Scientist: The surface this antibody Fv covers is a patch of strands and loops on a Streptomyces WD40 repeat domain-containing protein, mixing polar, charged and hydrophobic side chains.

Target: MVVISPDGTWLATGGDDGRVWIWDAATGRTTATLTGHTGSVTAVAISPDGTQLATVSNDRTVLIWDRSSGDLVTAMRTEGALRALKWTPGGDGLAAGGDLGLYLYDFDPGVQPTS

Starting Fv: VH: DVQLQESGPSLVKPSQTLSLTCSVTGDSIEFGYWSWIRKFPGNRLEYMGYVNQGDGATYNPSLKSRISITRDTSKNQYYLDLNSVTTEDTATYYCANNNLSYWGQGTLVTVSA VL: DIVLTQSPATLSVTPGNSVSLSCRASQSVDQVLHWYQQKSHESPRLLIKYASQLHSGIPSRFSGSGSGTDFTLSINSVETEDFGMYFCQQTFSTPPTFGGGTKLEIK

Predicted complex (target, then binder):
């Protein structure tokens, strides 16, 4: 699967080996690889402001990445296989869908690490 | 900040299993990649492998039949087991986080009869 | 495996001068190449990720460039704390591999 950034300057793809590839849209060359999934990446979604990337995998995780650094921001386990992801319009939440239904994840008020 | 600390024996006999522990503070190992790297005499670095949030591990093919990397999230520790060592496994062993931005201090392990 | 060849093996420089260190890959790694510094008796320290992105906390006298097979780490106005070993690493292909290193030493 392929997703295009909001400004059209970069793309993200998820692979069967669990890698997520970031591409420069003008050159078609890889600018980053994100490794964290141990199973096929089944969906990829870019946040509305283009600063974050969400990925879901057959490894039963959802990973959130910072686009500019490529660093893992946070992660969540899922109960079942998920095949669809979409960020809320404000970028503060994520909807995921799969065999067991619809899941909603909230990043700001409901999912804070210790701070 | 994140801190990683290797621990384990500094001397291992040939044919034995080398076992090391990485203790992590300042971050949880529940998610992300947690890696082992080693540095041989003569400054050659080798990426050994990692364990991640699914308890999945990926290993350097050169080690795949001998290496195991596991974790215990309740202790915030992860482990290296390297079986059937020879003198060629003498190296300084490092643990490191996902993007290798934080490394442990390293522990020298000598394999000698 | 992708082989990374670093040159020169040793580079002697007087503090205040600038240097460039080379890393050449046996096949293209696009921009997925990283640089580390290791001083005596210390752990490696990440300097540059993805060929040109300066890691947080690294002085701006360090910079990286290149893509494909040819990469350069530049140190503008070398300081005494910069002496030590420098390694490149690719994470484009499995397994990740490191170069053999360049030793930066005082002239």
């Amino acid at each position: 699967m392929v997703v295009i950034s909001p400004d059209g300057t970069w793309l993200a793809t998820g692979g069967d080996d669990g890698r997520v590839w970031i591409w420069d849209a003008a050159t078609g060359r890889t600018t980053a690889t994100l490794t964290g999934h141990t199973g096929s990446v089944t969906a990829v979604a870019i946040s509305p402001d283009g600063t974050q990337l969400a990925t879901v995998s057959n490894d039963r995780t959802v990973l959130i990445w910072d686009r500019s650094s490529g660093d893992l921001v946070t992660a969540m386990r899922t109960e079942g296989a998920l095949r669809a992801l979409k960020w809320t319009p404000g970028g503060d939440g994520l909807a995921a869908g799969g065999d067991l239904g619809l899941y909603l994840y909230d990043f700001d008020p409901g999912v804070q690490p210790t701070s | 900040d994140v801190q990683l600390q290797e621990s384990g024996p500094s001397l291992v006999k040939p044919s034995q299993t080398l076992s090391l522990t990485c203790s992590v503070t300042g971050d949880s190992i529940e998610f992300g990649y947690w890696s082992w790297i080693r540095k041989f005499p003569g400054n050659r670095l080798e990426y050994m492998g990692y364990v991640n949030q699914g308890d999945g591990a990926t290993y350097n093919p050169s080690l795949k039949s001998r290496i195991s990397i596991t974790r215990d999230t309740s202790k915030n520790q992860y482990y290296l087991d390297l079986n059937s060592v020879t003198t060629e496994d003498t190296a300084t062993y490092y643990c490191a986080n996902n993007n290798l931005s934080y490394w442990g201090q390293g522990t020298l392990v000598t394999v000698s009869a | 495996d992708i082989v990374l060849t670093q040159s020169p093996a040793t580079l002697s420089v007087t503090p205040g001068n600038s240097v460039s260190l080379s890393c050449r890959a046996s096949q293209s790694v696009d921009q997925v190449l990283h640089w580390y510094q290791q001083k005596s008796h210390e752990s490696p320290r990440l300097l540059i990720k993805y060929a040109s992105q300066l890691h947080s906390g690294i002085p701006s006298r360090f910079s990286g460039s290149g893509s494909g097979t040819d990469f350069t780490l530049s140190i503008n106005s070398v300081e005494t704390e910069d002496f030590g070993m420098y390694f490149c690493q690719q994470t484009f292909s499995t397994p990740p591999t490191f170069g053999g290193g360049t030793k930066l030493e005082i002239k």

Colleague: All structures and binding effects here come from computational prediction, not laboratory measurement. Numbering is sequential along each chain. H: and L: mark the binder's heavy and light chains; unprefixed residues are the target's. Each variant is built on and compared with the current lead, the best design so far.

Scientist: What is the impact of combining H:p.Phe31Tyr, H:p.Gln53His and L:p.Thr91Asn?

Colleague: Predicted binding strength decreases. Originally, H:Phe31 rests on Ala75, H:Gln53 meets Thr61 and Arg77, and the L:Thr91 backbone hydrogen-bonds to Arg19 and Thr33. The variant cannot be placed reliably, and no single swap can be blamed.

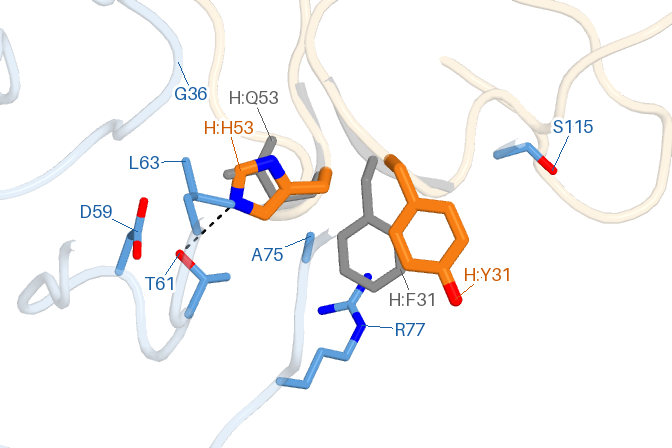
H:p.Gln53His and H:p.Phe31Tyr near Thr61, Ala75 and Arg77, with old side chains gray, new ones orange and target residues blue. Throughout, dashed lines are the polar contacts of just the one model drawn; only those that persist from model to model count as bonds in the text.

Scientist: In which direction does L:p.Gln31Ile push binding?

Colleague: Sharply downward, in the model. This CDR-L1 glutamine lies against Thr31. Isoleucine's placement is uncertain, but its branched, nonpolar side chain may suit that polar spot poorly.

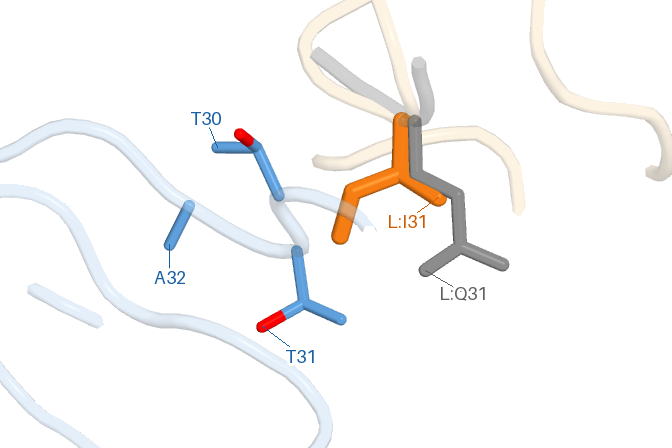
L:p.Gln31Ile overlaid on the earlier pose, beside Thr30, Thr31 and Ala32.

Scientist: Would L:p.Gln31Glu hurt the binder's grip?

Colleague: Yes, it is expected to weaken binding. Glutamate keeps glutamine's shape but adds a charge by Thr31. Without a dependable pose, the cause remains open.

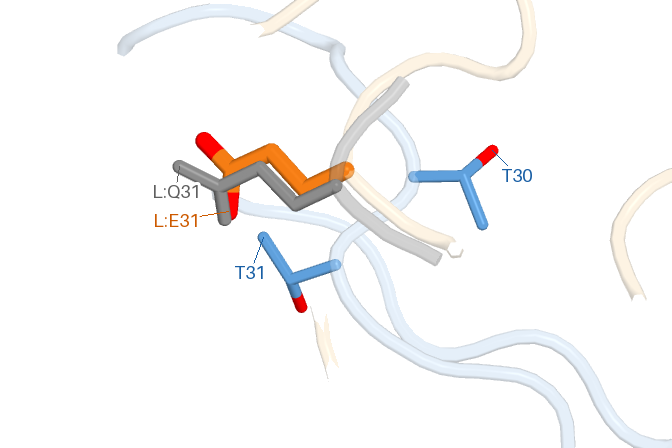
L:p.Gln31Glu beside Thr30 and Thr31.

Scientist: How does L:p.Asp30Glu affect binding strength?

Colleague: Computed strength falls steeply. In CDR-L1, L:Asp30 hydrogen-bonds to both the backbone and side chain of Thr30. Glutamate's contacts are unresolved, but it keeps the charge, so its extra length may be the problem.

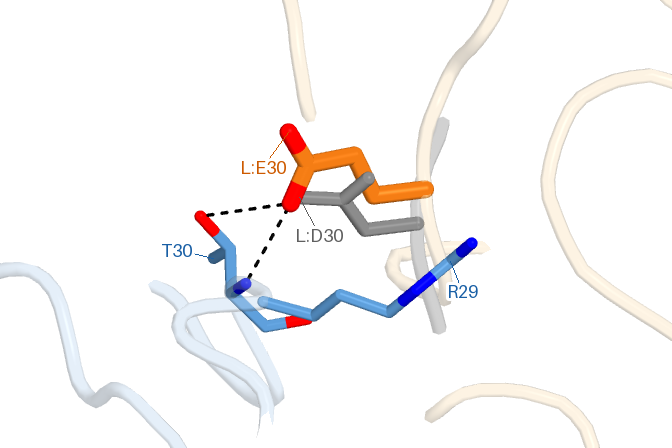
L:p.Asp30Glu beside Arg29 and Thr30.

Scientist: Which way do H:p.Gln53Ser, H:p.Gly56Ser and L:p.Asp30Thr move binding?

Colleague: Far downward in the prediction, with no trustworthy pose. H:Gly56 only grazes Thr38, whereas H:Gln53 and L:Asp30 engage Thr61 and Thr30. Disturbing those contacts could explain it.

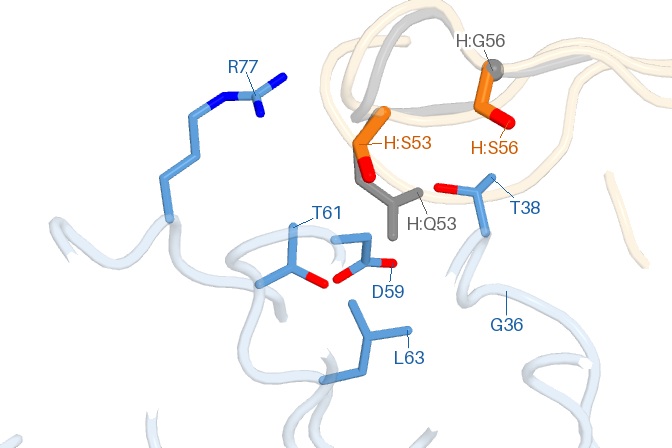
H:p.Gln53Ser and H:p.Gly56Ser overlaid on the earlier pose, near Thr38 and Thr61.

Scientist: Would H:p.Asn99Thr loosen the grip?

Colleague: Yes, predicted binding weakens greatly. H:Asn99 in CDR-H3 hydrogen-bonds to Asp71. The new arrangement is unclear, but threonine's hydroxyl may not reach as far as the amide.

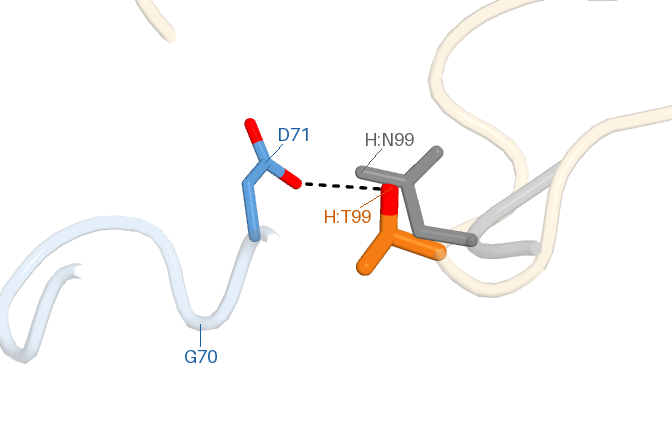
H:p.Asn99Thr beside Gly70 and Asp71.

Scientist: What is the impact of L:p.Gln31Glu, L:p.Gln53Arg and L:p.Thr91Gln together?

Colleague: Modelled binding strength increases, making this the current lead. L:Gln53 in CDR-L2 only brushes Ser68, while arginine hydrogen-bonds to the Thr31 and Ser68 backbones, despite positive Arg67 nearby. L:Glu31 stays against Thr31 and adds a backbone-to-backbone bond with Thr30. L:Gln91 keeps the bond to Arg19 but not Thr33, and H:Asn52 loses its bond to Gly36. Since the glutamate alone fares worse, its companions probably matter, though neither is isolated.

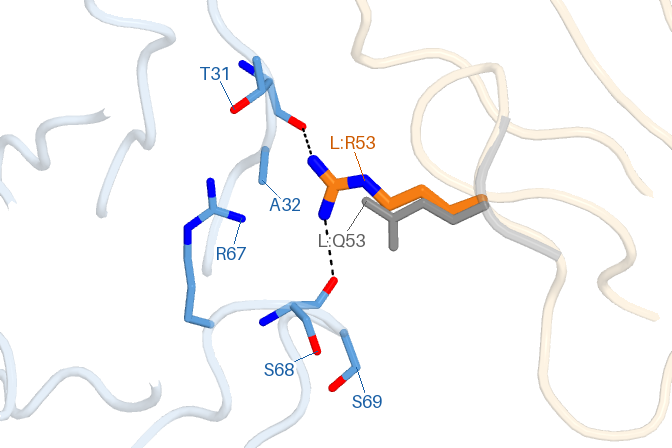
L:p.Gln53Arg among Thr31, Arg67 and Ser68.

Scientist: Where do H:p.Gln53Arg, H:p.Thr58Tyr and L:p.Val32Ile push binding?

Colleague: Steeply downward, by prediction, leaving the pose uncertain. In the current lead, H:Gln53 hydrogen-bonds to Gly36 and Asp59, H:Thr58 has no consistent partner, and L:Val32 touches Thr30 and Thr33. Arginine might crowd its site or repel Arg77.

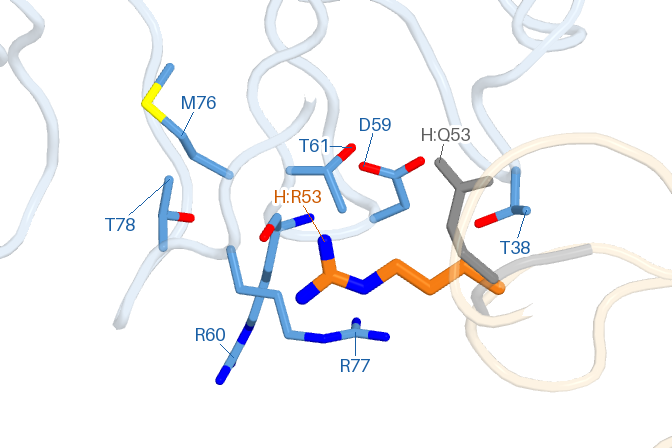
H:p.Gln53Arg overlaid on the earlier pose, near Asp59, Thr61 and Arg77.

Scientist: Would H:p.Gly32Leu hurt the grip?

Colleague: No, it is predicted to improve it, and the swap is kept. Glycine at this CDR-H1 position makes no lasting contact, while leucine nestles against Trp65 and Leu72, probably burying hydrophobic surface. Elsewhere, L:Gln91 gains contact with Thr33 and L:Val32 loses Thr30.

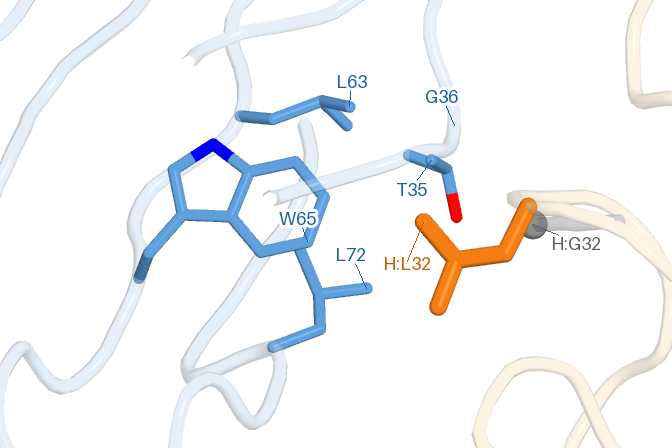
H:p.Gly32Leu beside Leu63, Trp65 and Leu72.

Scientist: What does H:p.Leu32His do to binding strength?

Colleague: Expected strength drops greatly. No reliable pose emerges, but polar histidine plausibly makes a poor replacement for leucine against Trp65 and Leu72.

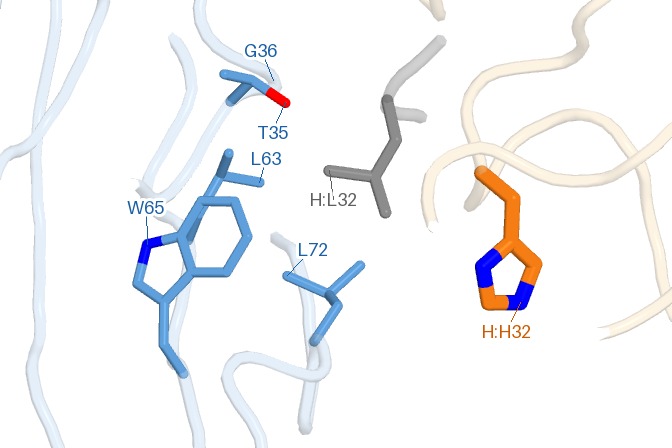
H:p.Leu32His overlaid on the earlier pose, beside Trp65 and Leu72.

Scientist: In which direction do H:p.Gln53Leu, L:p.Asp30Glu and L:p.Arg53Gly take binding?

Colleague: Far downward, as computed, and the new contacts are unknown. Leucine cannot make H:Gln53's side-chain hydrogen bonds around Asp59 and Thr61, and glycine cannot bridge Thr31 and Ser68. The glutamate by Thr30 is already unfavorable alone, so all three may contribute.

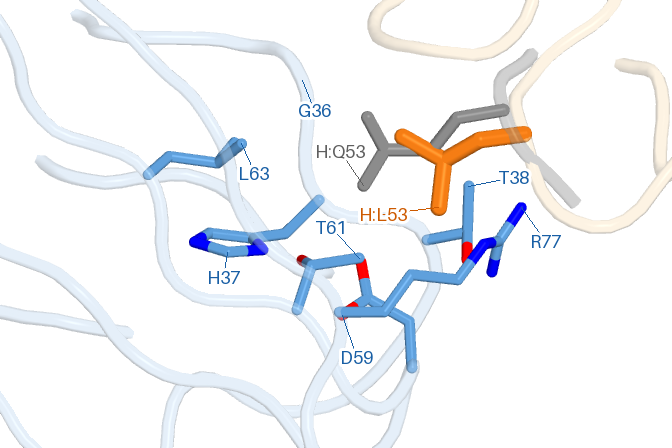
H:p.Gln53Leu near Gly36, Asp59 and Thr61.

Scientist: Would L:p.Val32Ile alone weaken the hold?

Colleague: No, modelled binding improves, and this becomes the current lead. Valine by now only skims the target, whereas isoleucine sits against Thr30, Thr31 and Ala32. Its extra carbon seems to fill a gap, a benefit the earlier combination may have masked.

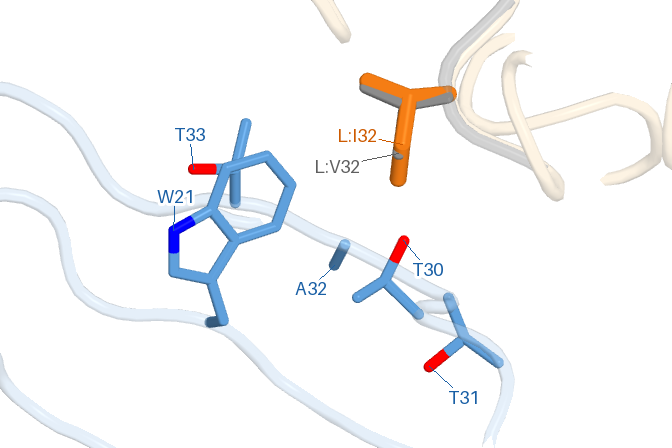
L:p.Val32Ile near Trp21, Thr30, Thr31 and Ala32.

Scientist: What is the effect of L:p.Glu31His, L:p.Ile32Val and L:p.Arg53Gln?

Colleague: Predicted strength decreases sharply. Histidine trades Thr30 and Thr31 for Arg29, valine merely brushes Trp21, and glutamine bonds to Thr31 but not Ser68. Neighboring L:Asp30 also loses its packing and its bond to the Thr30 backbone, suggesting these CDR-L1 contacts depend on one another.

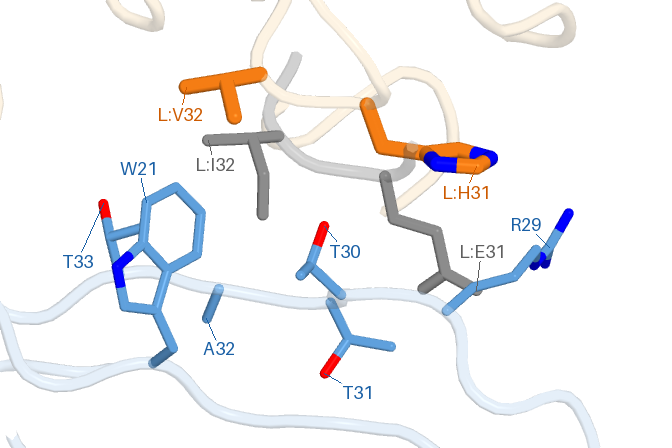
L:p.Ile32Val and L:p.Glu31His near Trp21, Arg29, Thr30 and Thr31.

Scientist: Which way does H:p.Ser28Tyr push binding?

Colleague: Downward, in the model. Neither residue at this CDR-H1 position holds a stable contact, so the effect looks indirect. H:Leu32 loses Trp65 and H:Gln53 loses its bonds to Gly36 and Asp59, although the light chain gains contacts with Trp21 and Thr35.

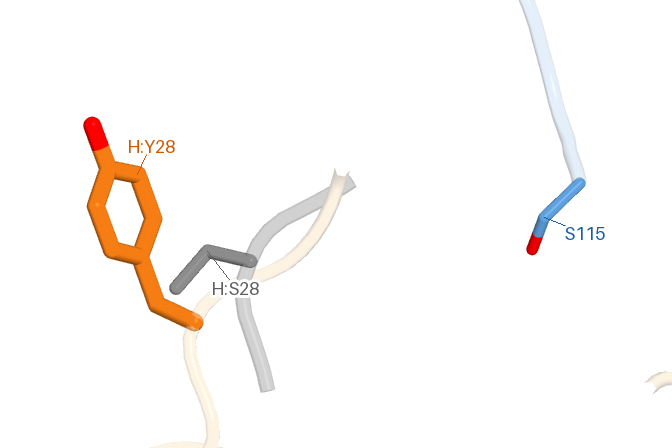
H:p.Ser28Tyr with the target's Ser115.

Scientist: Would H:p.Tyr33Ser, H:p.Gly54Asp and L:p.Ser93Glu hurt the grip?

Colleague: No, they are expected to improve it, and all three carry forward. In CDR-H2, H:Asp54 presses against Thr38 and hydrogen-bonds to it, where glycine hardly reaches. H:Ser33 gives up tyrosine's contacts with Thr35 and Gly36. L:Glu93 grazes Arg19, where serine has no regular partner. L:Ile32 also gains Trp21, while H:Gln53 loses Gly36. A carboxylate suits Thr38's hydroxyl, but the credit belongs to the set.

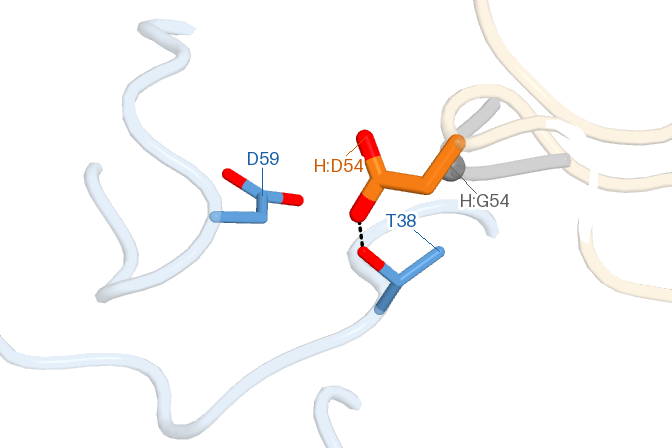
H:p.Gly54Asp beside Thr38 and Asp59.

Scientist: How do H:p.Phe31Glu, H:p.Leu32Thr and L:p.Arg53Asp affect binding strength?

Colleague: Computed strength falls greatly, with no settled pose. H:Phe31 lies across Thr61, Ala75, Met76 and Arg77, and H:Leu32 covers Trp65 and Leu72, so polar replacements probably sacrifice packing. Aspartate's side chain also cannot donate arginine's hydrogen bonds.

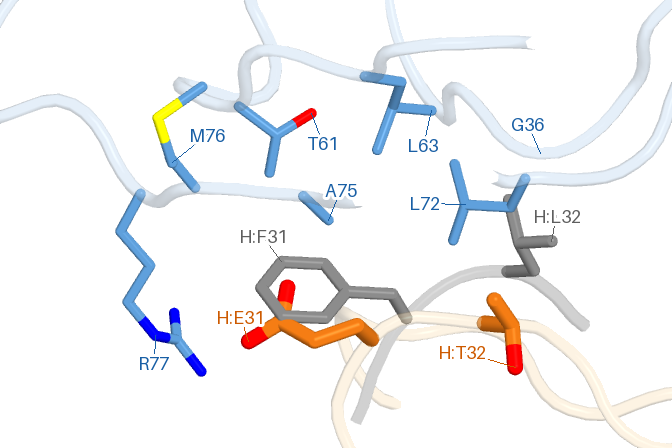
H:p.Phe31Glu and H:p.Leu32Thr overlaid on the earlier pose, near Leu72, Ala75 and Arg77.

Scientist: Where do H:p.Glu30Gln, L:p.Tyr50Asp and L:p.Phe92Ser send binding?

Colleague: Far downward, by prediction. H:Glu30 forms a salt bridge with Arg77, L:Tyr50 meets Ala32 and the Thr33 backbone, and L:Phe92 leans on Trp21. The variant's geometry is uncertain, but removing that charge and both rings could undo these contacts.

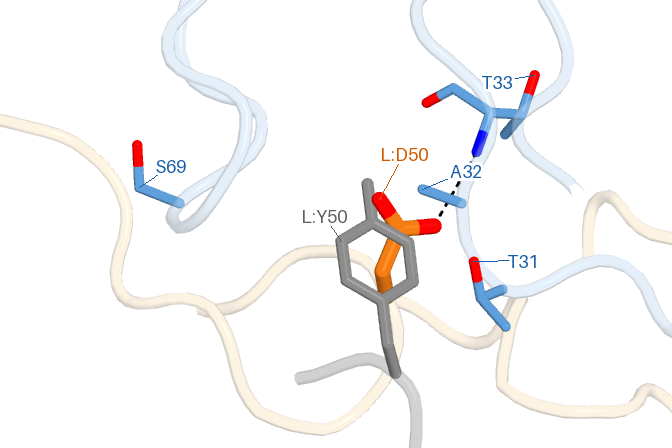
L:p.Tyr50Asp near Ala32 and Thr33.

Scientist: Which design comes out best overall?

Colleague: The one carrying H:p.Gly32Leu, H:p.Tyr33Ser, H:p.Gly54Asp, L:p.Gln31Glu, L:p.Val32Ile, L:p.Gln53Arg, L:p.Thr91Gln and L:p.Ser93Glu. Its predicted binding is far better than the starting design's, and its interface is confidently modelled.

Final Fv: VH: DVQLQESGPSLVKPSQTLSLTCSVTGDSIEFLSWSWIRKFPGNRLEYMGYVNQDDGATYNPSLKSRISITRDTSKNQYYLDLNSVTTEDTATYYCANNNLSYWGQGTLVTVSA VL: DIVLTQSPATLSVTPGNSVSLSCRASQSVDEILHWYQQKSHESPRLLIKYASRLHSGIPSRFSGSGSGTDFTLSINSVETEDFGMYFCQQQFETPPTFGGGTKLEIK

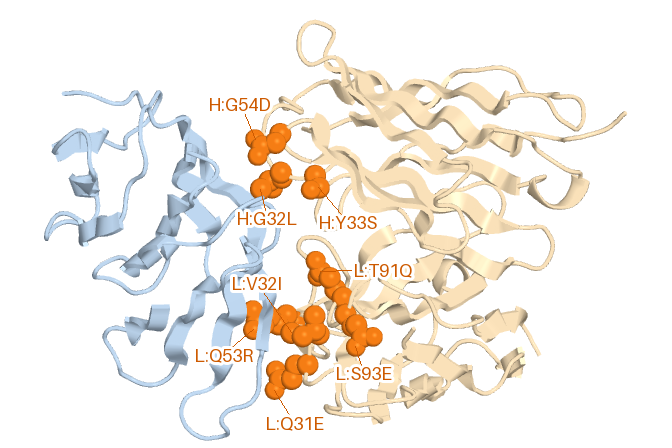
The final complex, with the target pale blue, the binder pale orange and changed side chains as orange spheres.

Scientist: So what does this target want from a binder?

Colleague: The predictions favor well-fitted aliphatic side chains at two positions, each supported by a single swap: H:Leu32 against Trp65 and Leu72, and L:Ile32 along Thr30 to Ala32. Aromatic rings at H:Phe31, L:Tyr50 and L:Phe92 supply further packing, though their evidence comes from combined swaps.

Around these, the predictions favor polar groups of suitable reach, most clearly L:Asp30 for Thr30 and H:Asn99 for Asp71. Less directly supported are H:Gln53 for Asp59 and Thr61, H:Asp54 for Thr38, L:Arg53 for the Thr31 and Ser68 backbones, and salt bridges from H:Glu30 to Arg77 and L:Lys49 to Asp71. They disfavor lengthening L:Asp30, threonine in place of H:Asn99, isoleucine at L:31, tyrosine at H:28, and polar replacements for the leucine facing Trp65 and Leu72.